A tyrosine on a loop of the target stands out in this site, where several side chains of the starting binder gather around one aromatic ring. The target is a DUF3967 domain-containing protein from Bacillaceae, possibly a single domain of it, and the binder is a 64-residue minibinder. All structures and binding outcomes here come from computer prediction, and none has been measured.

Target sequence: MDNLSTKDIAKITDIAESTVRKYAQLLEANGYIFNRNISGYRVYNKQDAKVFSEFKNVSKAESSVEETARNIASKYITKPSTDKGDVLGDTQSHQGFDHDTVADLMKKVNVLTDMNEKQMKFNEELLRRLDQQQKYLDERLEARDQTLIESLRETQETKQLLLAAREEEKSQKGFFRKLFGK

Starting binder: SPIRKLIRAILGNGLQMIEIRRKLRRQRRRLQGQQTQQQQEEDEEAEEADQKEEDEIKKALAAV

Co-folded model of the target and the binder:
Amino acid sequence: MDNLSTKDIAKITDIAESTVRKYAQLLEANGYIFNRNISGYRVYNKQDAKVFSEFKNVSKAESSVEETARNIASKYITKPSTDKGDVLGDTQSHQGFDHDTVADLMKKVNVLTDMNEKQMKFNEELLRRLDQQQKYLDERLEARDQTLIESLRETQETKQLLLAAREEEKSQKGFFRKLFGK
Amino acid sequence: SPIRKLIRAILGNGLQMIEIRRKLRRQRRRLQGQQTQQQQEEDEEAEEADQKEEDEIKKALAAV
């Protein structure tokens, strides 16, 4: 299960949804990285669920939620990428770039540029289609609002006609009583 | 320069992805009508992250 929601995590860990969100914010503030879906909401995997369970258990033992977040985040960041700078730092050399190395680099830059430009064209089409869908939804909601307003107006008109009919009935009964003496 | 062109393409992709995310969240709100407080908070967090990313991308574009 790769795409657990906040609600899913809350059920798995027995933590309130608001507390899951609070823990996620604190972990991110300390460098922990969560995946996000295409809409930009956080999604979690089973390892994240274990991290939240550990956070819950450790925070009961400690007085500082912020310190707990720092400790847990550094624990899991350190395991995957402790050597971020070290892998590239001291082993990089200033050997001169020969023509073949520069040509290979430029070929890769051009390929990446082409890939990104194709992705940008795809994104433009997706944005256009989302705009079309949004316009369609806006028009349907506006049409429903107009129908509701007209229905309410018709209801008020019917109510006024019924009230007028009741007043006419009362006037006729009063007139007949006055005319006949009962 | 080819490197500048690549950097602009990557940053442009990033801006488009931010707009796609915003439109998808707007569409979800339209279809659901009412939101719970927790859904509203999730939307606010997602928008805050997008705004921060957008600010960083625009800053990087100005440097290119």

The binder's first helix runs along a target helix, from Met106 to Asp138, and also touches the loop bearing Tyr41. Its second helix meets that loop and the target's Glu17, Arg21 and Gln25. Each mutant is made from, and compared with, the current lead, which is initially the starting binder.

## Mutant 1

Aspartate in place of Asn13, with lysine in place of Arg26, is predicted to weaken binding greatly. In the current lead, Asn13 hydrogen-bonds to the target's Asn116 and Asn123, while Arg26 rests against its Gln134. The mutant cannot be placed reliably on the target. Aspartate lacks the amide's hydrogen-bond donor, a plausible cause, although the edits are not tested separately.

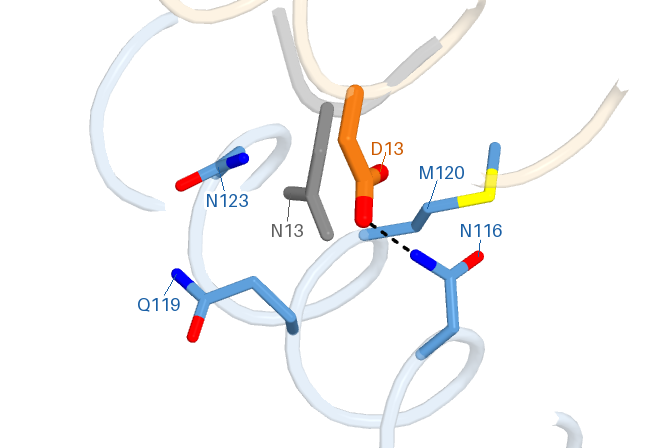
Aspartate in place of Asn13 near Asn116, Gln119, Met120 and Asn123, with the old side chain gray, the new one orange and target residues blue. Here and below, any dashes link polar atoms that lie close in one sampled model; the description keeps to bonds found in a majority of the models.

## Mutant 2

For leucine in place of Arg28, predicted binding is lower. The arginine lies against the target's Tyr41, whereas leucine only grazes that residue and Ser39. A long, polar side chain probably reaches this part of the loop better than a short, branched one.

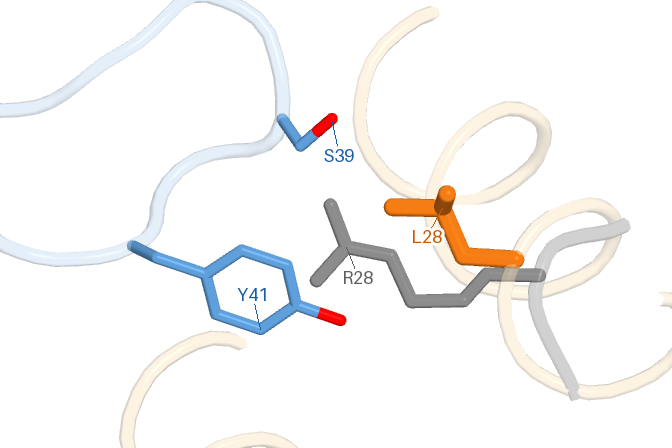
Leucine in place of Arg28, beside the target's Ser39 and Tyr41.

## Mutant 3

Swapping in tyrosine in place of Arg25 and histidine in place of Gln38 leaves a much weaker binder in the model. Arg25 had hydrogen-bonded to the backbone of the target's Ser39 and touched Tyr41, while Gln38 had met the target's Glu17 and Arg21. No dependable complex emerges. Rigid rings may fit poorly where flexible chains sat, but either edit could be responsible.

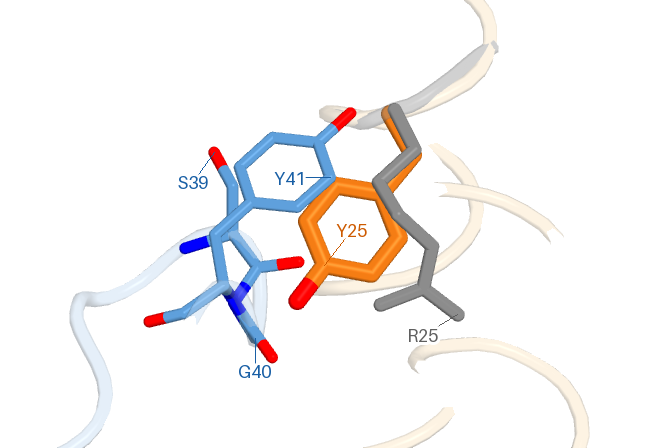
Tyrosine in place of Arg25, overlaid on the earlier design's pose, with the target's Ser39, Gly40 and Tyr41.

## Mutant 4

Introducing lysine in place of Arg25 is expected to lower binding sharply. This edit alone leaves the binder without a well-defined position, although it keeps the positive charge. The target's Ser39 backbone and Tyr41 therefore seem to need arginine's reach and flat, hydrogen-bonding guanidinium group, which neither lysine nor tyrosine supplies.

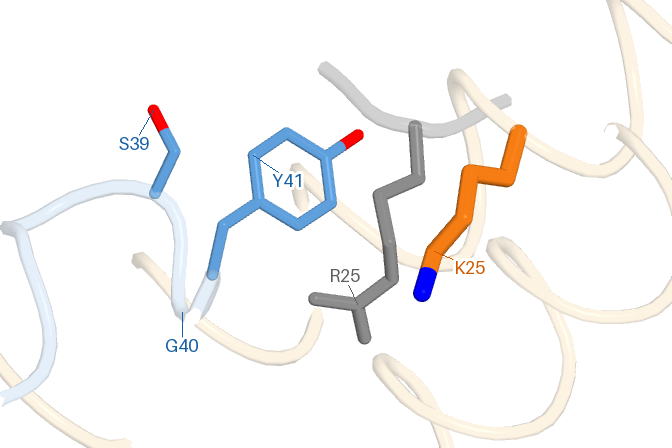
Lysine in place of Arg25, with the target's Ser39, Gly40 and Tyr41.

## Mutant 5

With valine in place of Ile3 and asparagine in place of Gln27, the predicted consequence for complex formation is a gain. Position 3 brushes the target's Val109 before and after. Asn27 keeps the glutamine's hydrogen bond to the target's Gln133, adds one to the Leu130 backbone and nestles against Gln134 and Leu137. The binder's Arg30 also reaches the target's Leu141. The shorter amide appears to fit this helix more closely, though its effect is not isolated. Both edits enter the current lead.

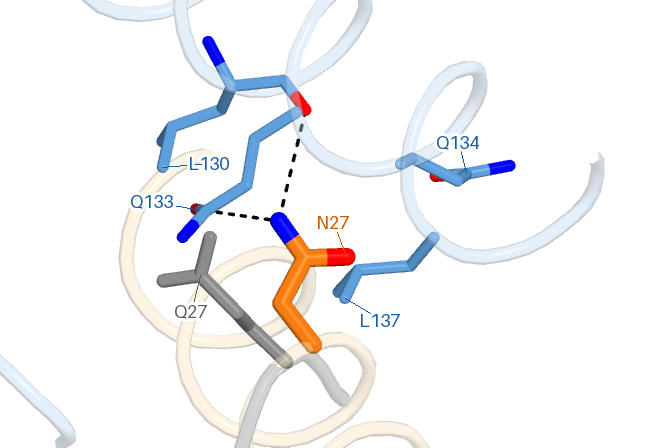
Asparagine in place of Gln27, among the target's Leu130, Gln133, Gln134 and Leu137.

## Mutant 6

Phenylalanine in place of Glu19 weakens modelled binding greatly. The glutamate leans on the target's Leu127, which the ring scarcely reaches. The binder's Asn13 also loses a hydrogen bond to the target's Asn116, and Asn27 loses its bond to the Leu130 backbone. The bulky ring may shift the helix, since contacts suffer on both sides of it.

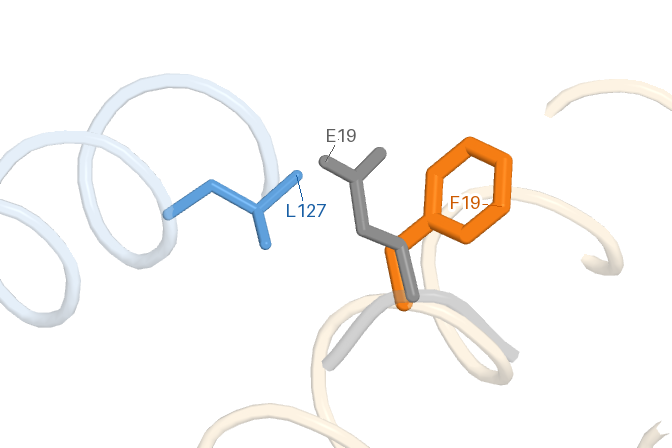
Phenylalanine in place of Glu19, next to the target's Leu127.

## Mutant 7

For asparagine in place of Glu45 and leucine in place of Ala46, computed binding is far lower. Glu45 had formed a hydrogen bond with the target's Gln25 and a salt bridge with its Arg42, and Ala46 had sat against Tyr41. Neither replacement holds a lasting contact, and the binder's Arg25 slips from its close fit against the loop. Crowding by leucine, the lost charge or both could explain this.

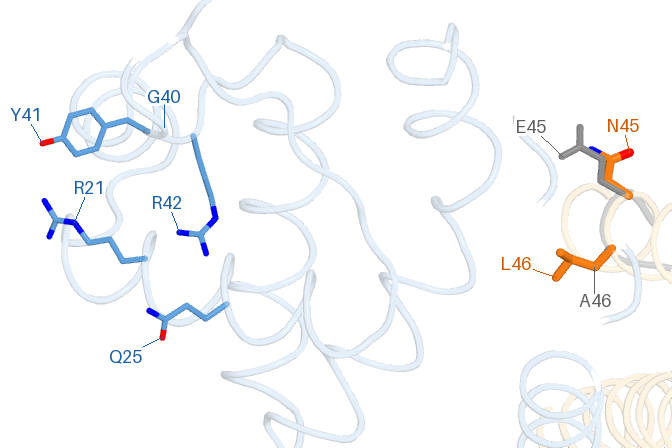
Asparagine in place of Glu45 and leucine in place of Ala46, with the target's Arg21, Gln25, Tyr41 and Arg42.

## Mutant 8

Swapping in tyrosine in place of Glu41 and phenylalanine in place of Ala46 gives a far weaker predicted binder. The edits remove a salt bridge to the target's Arg21 and put a ring where a methyl group met the target's Tyr41. The model finds no convincing arrangement for the complex. Both enlargements of position 46 accompany large losses, suggesting limited room, but neither is tested alone.

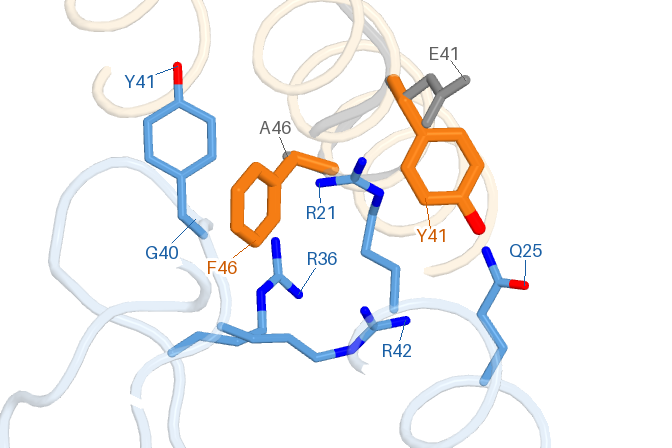
Tyrosine in place of Glu41 and phenylalanine in place of Ala46, overlaid on the earlier design's pose, with the target's Arg21, Gln25, Tyr41 and Arg42.

## Mutant 9

Introducing leucine in place of Ala9 and aspartate in place of Gln38 raises predicted binding. The alanine hardly reaches the target, whereas Leu9 settles against the target's Asn116 and Glu117. Gln38 had touched the target's Glu17, and Asp38 adds a salt bridge to Arg21 while bringing like charge close to that glutamate. Better filling and the new charge pair may each contribute. Both edits are carried forward.

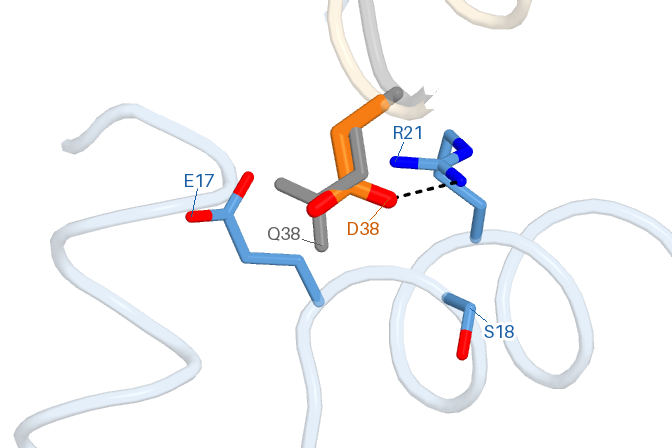
Aspartate in place of Gln38, with the target's Glu17, Ser18 and Arg21.

## Mutant 10

With methionine in place of Leu6, the model shows essentially no difference in complex formation. Methionine retains leucine's contacts with the target's Val109 and Leu112 but gives up Thr113, while the binder's Leu9 picks up the target's Met120. This nonpolar patch appears to accept either shape. The current lead keeps leucine.

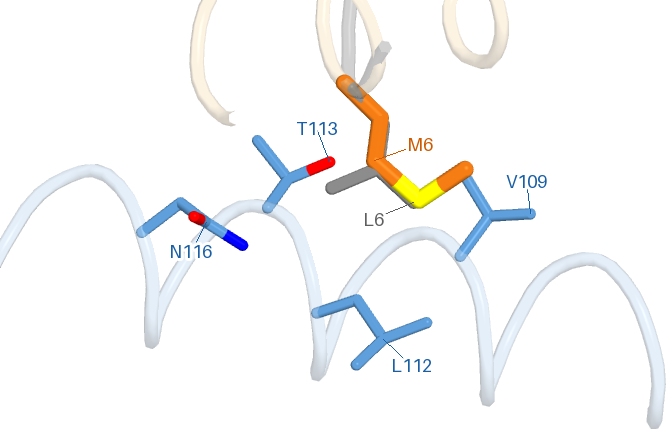
Methionine in place of Leu6, facing the target's Val109, Leu112, Thr113 and Asn116.

## Mutant 11

Histidine in place of Gln16, with glutamate in place of Arg21, is predicted to weaken binding. His16 lies along the target helix from Met120 to Leu127 but lacks the glutamine's hydrogen bonds to Asn123 and the Met120 backbone. Glu21 abandons the arginine's contacts with the target's Ile38 and Ser39, and the binder's Leu24 and Arg25 also loosen from the loop. Either set of losses could account for the decline.

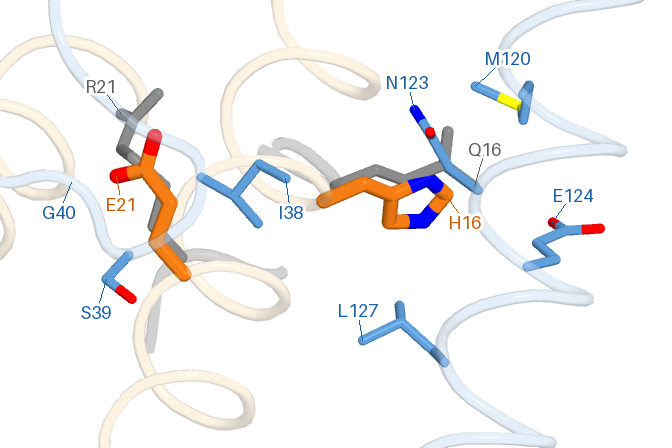
Histidine in place of Gln16 and glutamate in place of Arg21, with the target's Ile38, Ser39, Met120, Asn123 and Leu127.

## Mutant 12

For histidine in place of Leu6, modelled binding is lower. Histidine still touches the target's Leu112 and forms hydrogen bonds to Thr113 and Asn116, but loses Val109. Since methionine is tolerated, the likely explanation is that polar bonds do not repay the loss of hydrophobic cover on this patch.

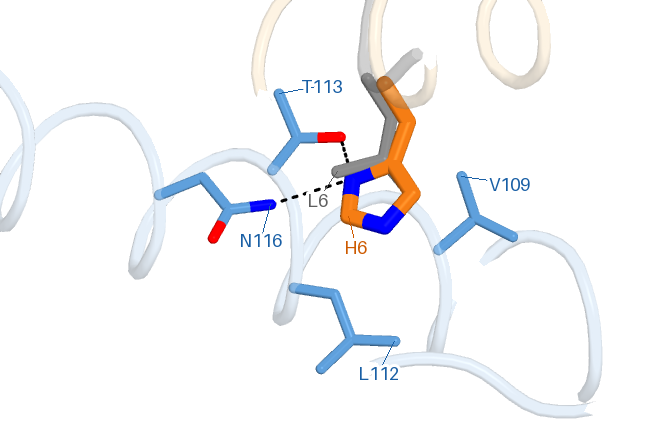
Histidine in place of Leu6, facing the target's Val109, Leu112, Thr113 and Asn116.

## Mutant 13

Swapping in asparagine in place of Asp38 and tyrosine in place of Ala49 leaves a binder predicted to be about equally good. Asn38 gives up the salt bridge to the target's Arg21 but also removes the like charge beside Glu17. Tyr49 rests on the target's Arg36, which alanine only skims. These changes may offset one another, and neither edit is retained.

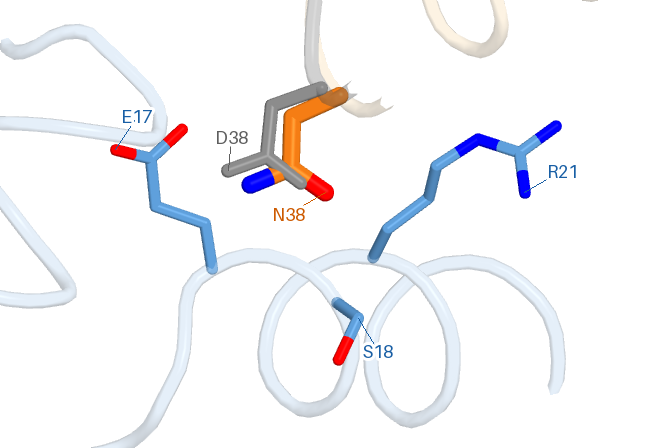
Asparagine in place of Asp38, with the target's Glu17, Ser18 and Arg21.

## Mutant 14

Introducing serine in place of Leu9 and threonine in place of Lys23 lowers computed binding steeply. Ser9 trades leucine's fit against the target's Asn116 and Glu117 for a hydrogen bond to Asn116. Thr23 still touches the target's Leu130 but loses Leu127 and the salt bridge to Asp131. The binder's Asn13 and Asn27 also lose their bonds to the target backbone. The shorter side chains probably leave the helix poorly supported, though their shares cannot be separated.

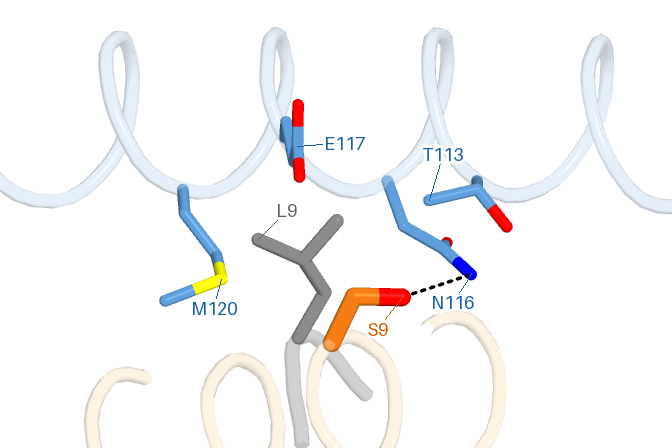
Serine in place of Leu9, with the target's Thr113, Asn116, Glu117 and Met120.

## Mutant 15

With phenylalanine in place of Leu6 and isoleucine in place of Glu45, predicted complex formation is about unchanged. Phe6 covers the target's Val109, Leu112 and Thr113 as leucine does, consistent with a preference for nonpolar side chains. Ile45 exchanges the bonds to the target's Gln25 and Arg42 for contact with Arg21, which also gains a salt bridge from the binder's Glu42. Charge at position 45 thus seems dispensable in this combination. The current lead stands.

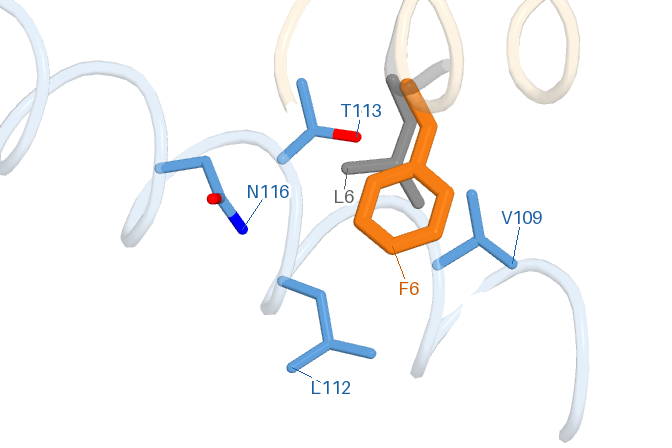
Phenylalanine in place of Leu6, facing the target's Val109, Leu112, Thr113 and Asn116.

## Mutant 16

Aspartate in place of Glu45 improves predicted binding. Asp45 preserves the hydrogen bond to the target's Gln25 and the salt bridge to Arg42, and adds a bridge to Arg36. The binder's Glu42 also pairs with the target's Arg21, although Arg28 fits less closely against the target's Tyr41. The shorter side chain seems to place its carboxylate better between the loop arginines. The edit is kept.

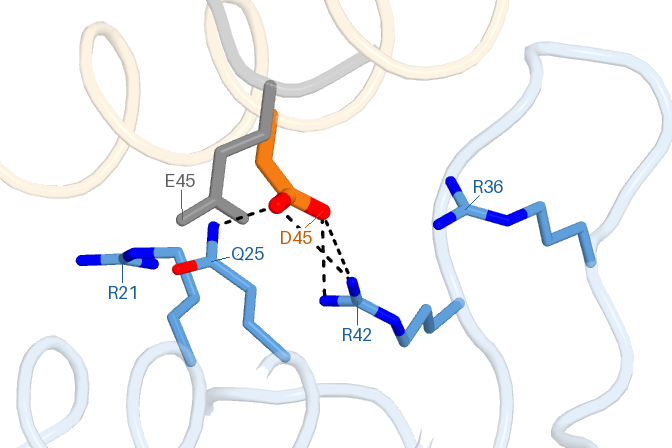
Aspartate in place of Glu45, with the target's Arg21, Gln25, Arg36 and Arg42.

## The final design

Mutant 16 is the best design overall, with a confidently modelled interface and predicted binding far better than at the start. It differs from the starting binder by carrying Val3, Leu9, Asn27, Asp38 and Asp45.

Final binder: SPVRKLIRLILGNGLQMIEIRRKLRRNRRRLQGQQTQDQQEEDEDAEEADQKEEDEIKKALAAV

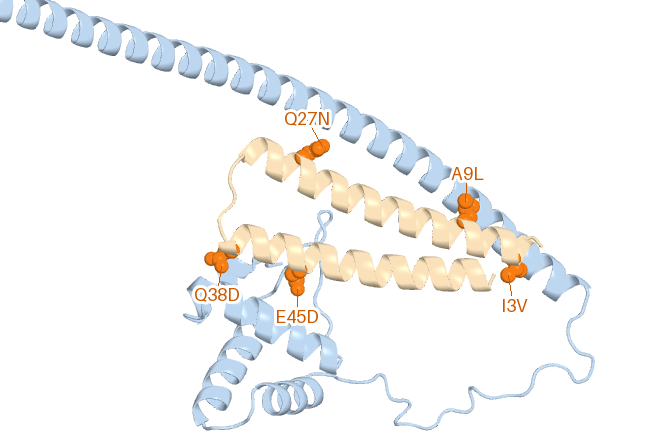
The whole final complex, with the target pale blue, the binder pale orange and side chains that differ from the start as orange spheres.

## What the target favors

Along the target's long helix, the predictions favor a hydrophobic side chain at binder position 6, over Val109 and Leu112. Supported by paired edits only, they also favor leucine at 9, hydrogen-bonding amides at 13, 16 and 27, and lysine at 23, opposite the target's Asp131. The binder's Ile20 and Leu24 cover the target's leucines, but go untested.

At the target's Tyr41 loop, the predictions favor arginine at binder position 25, and also at 28 and probably 21, with a small residue likely best at 46. Acidic side chains on the second helix suit the target's Arg21, Arg36 and Arg42. The clearest case is aspartate at 45, while the charge at 38 appears optional.

The edits to avoid on this evidence are lysine at 25, phenylalanine at 19, leucine at 28 and histidine at 6, each of which lowers predicted binding on its own.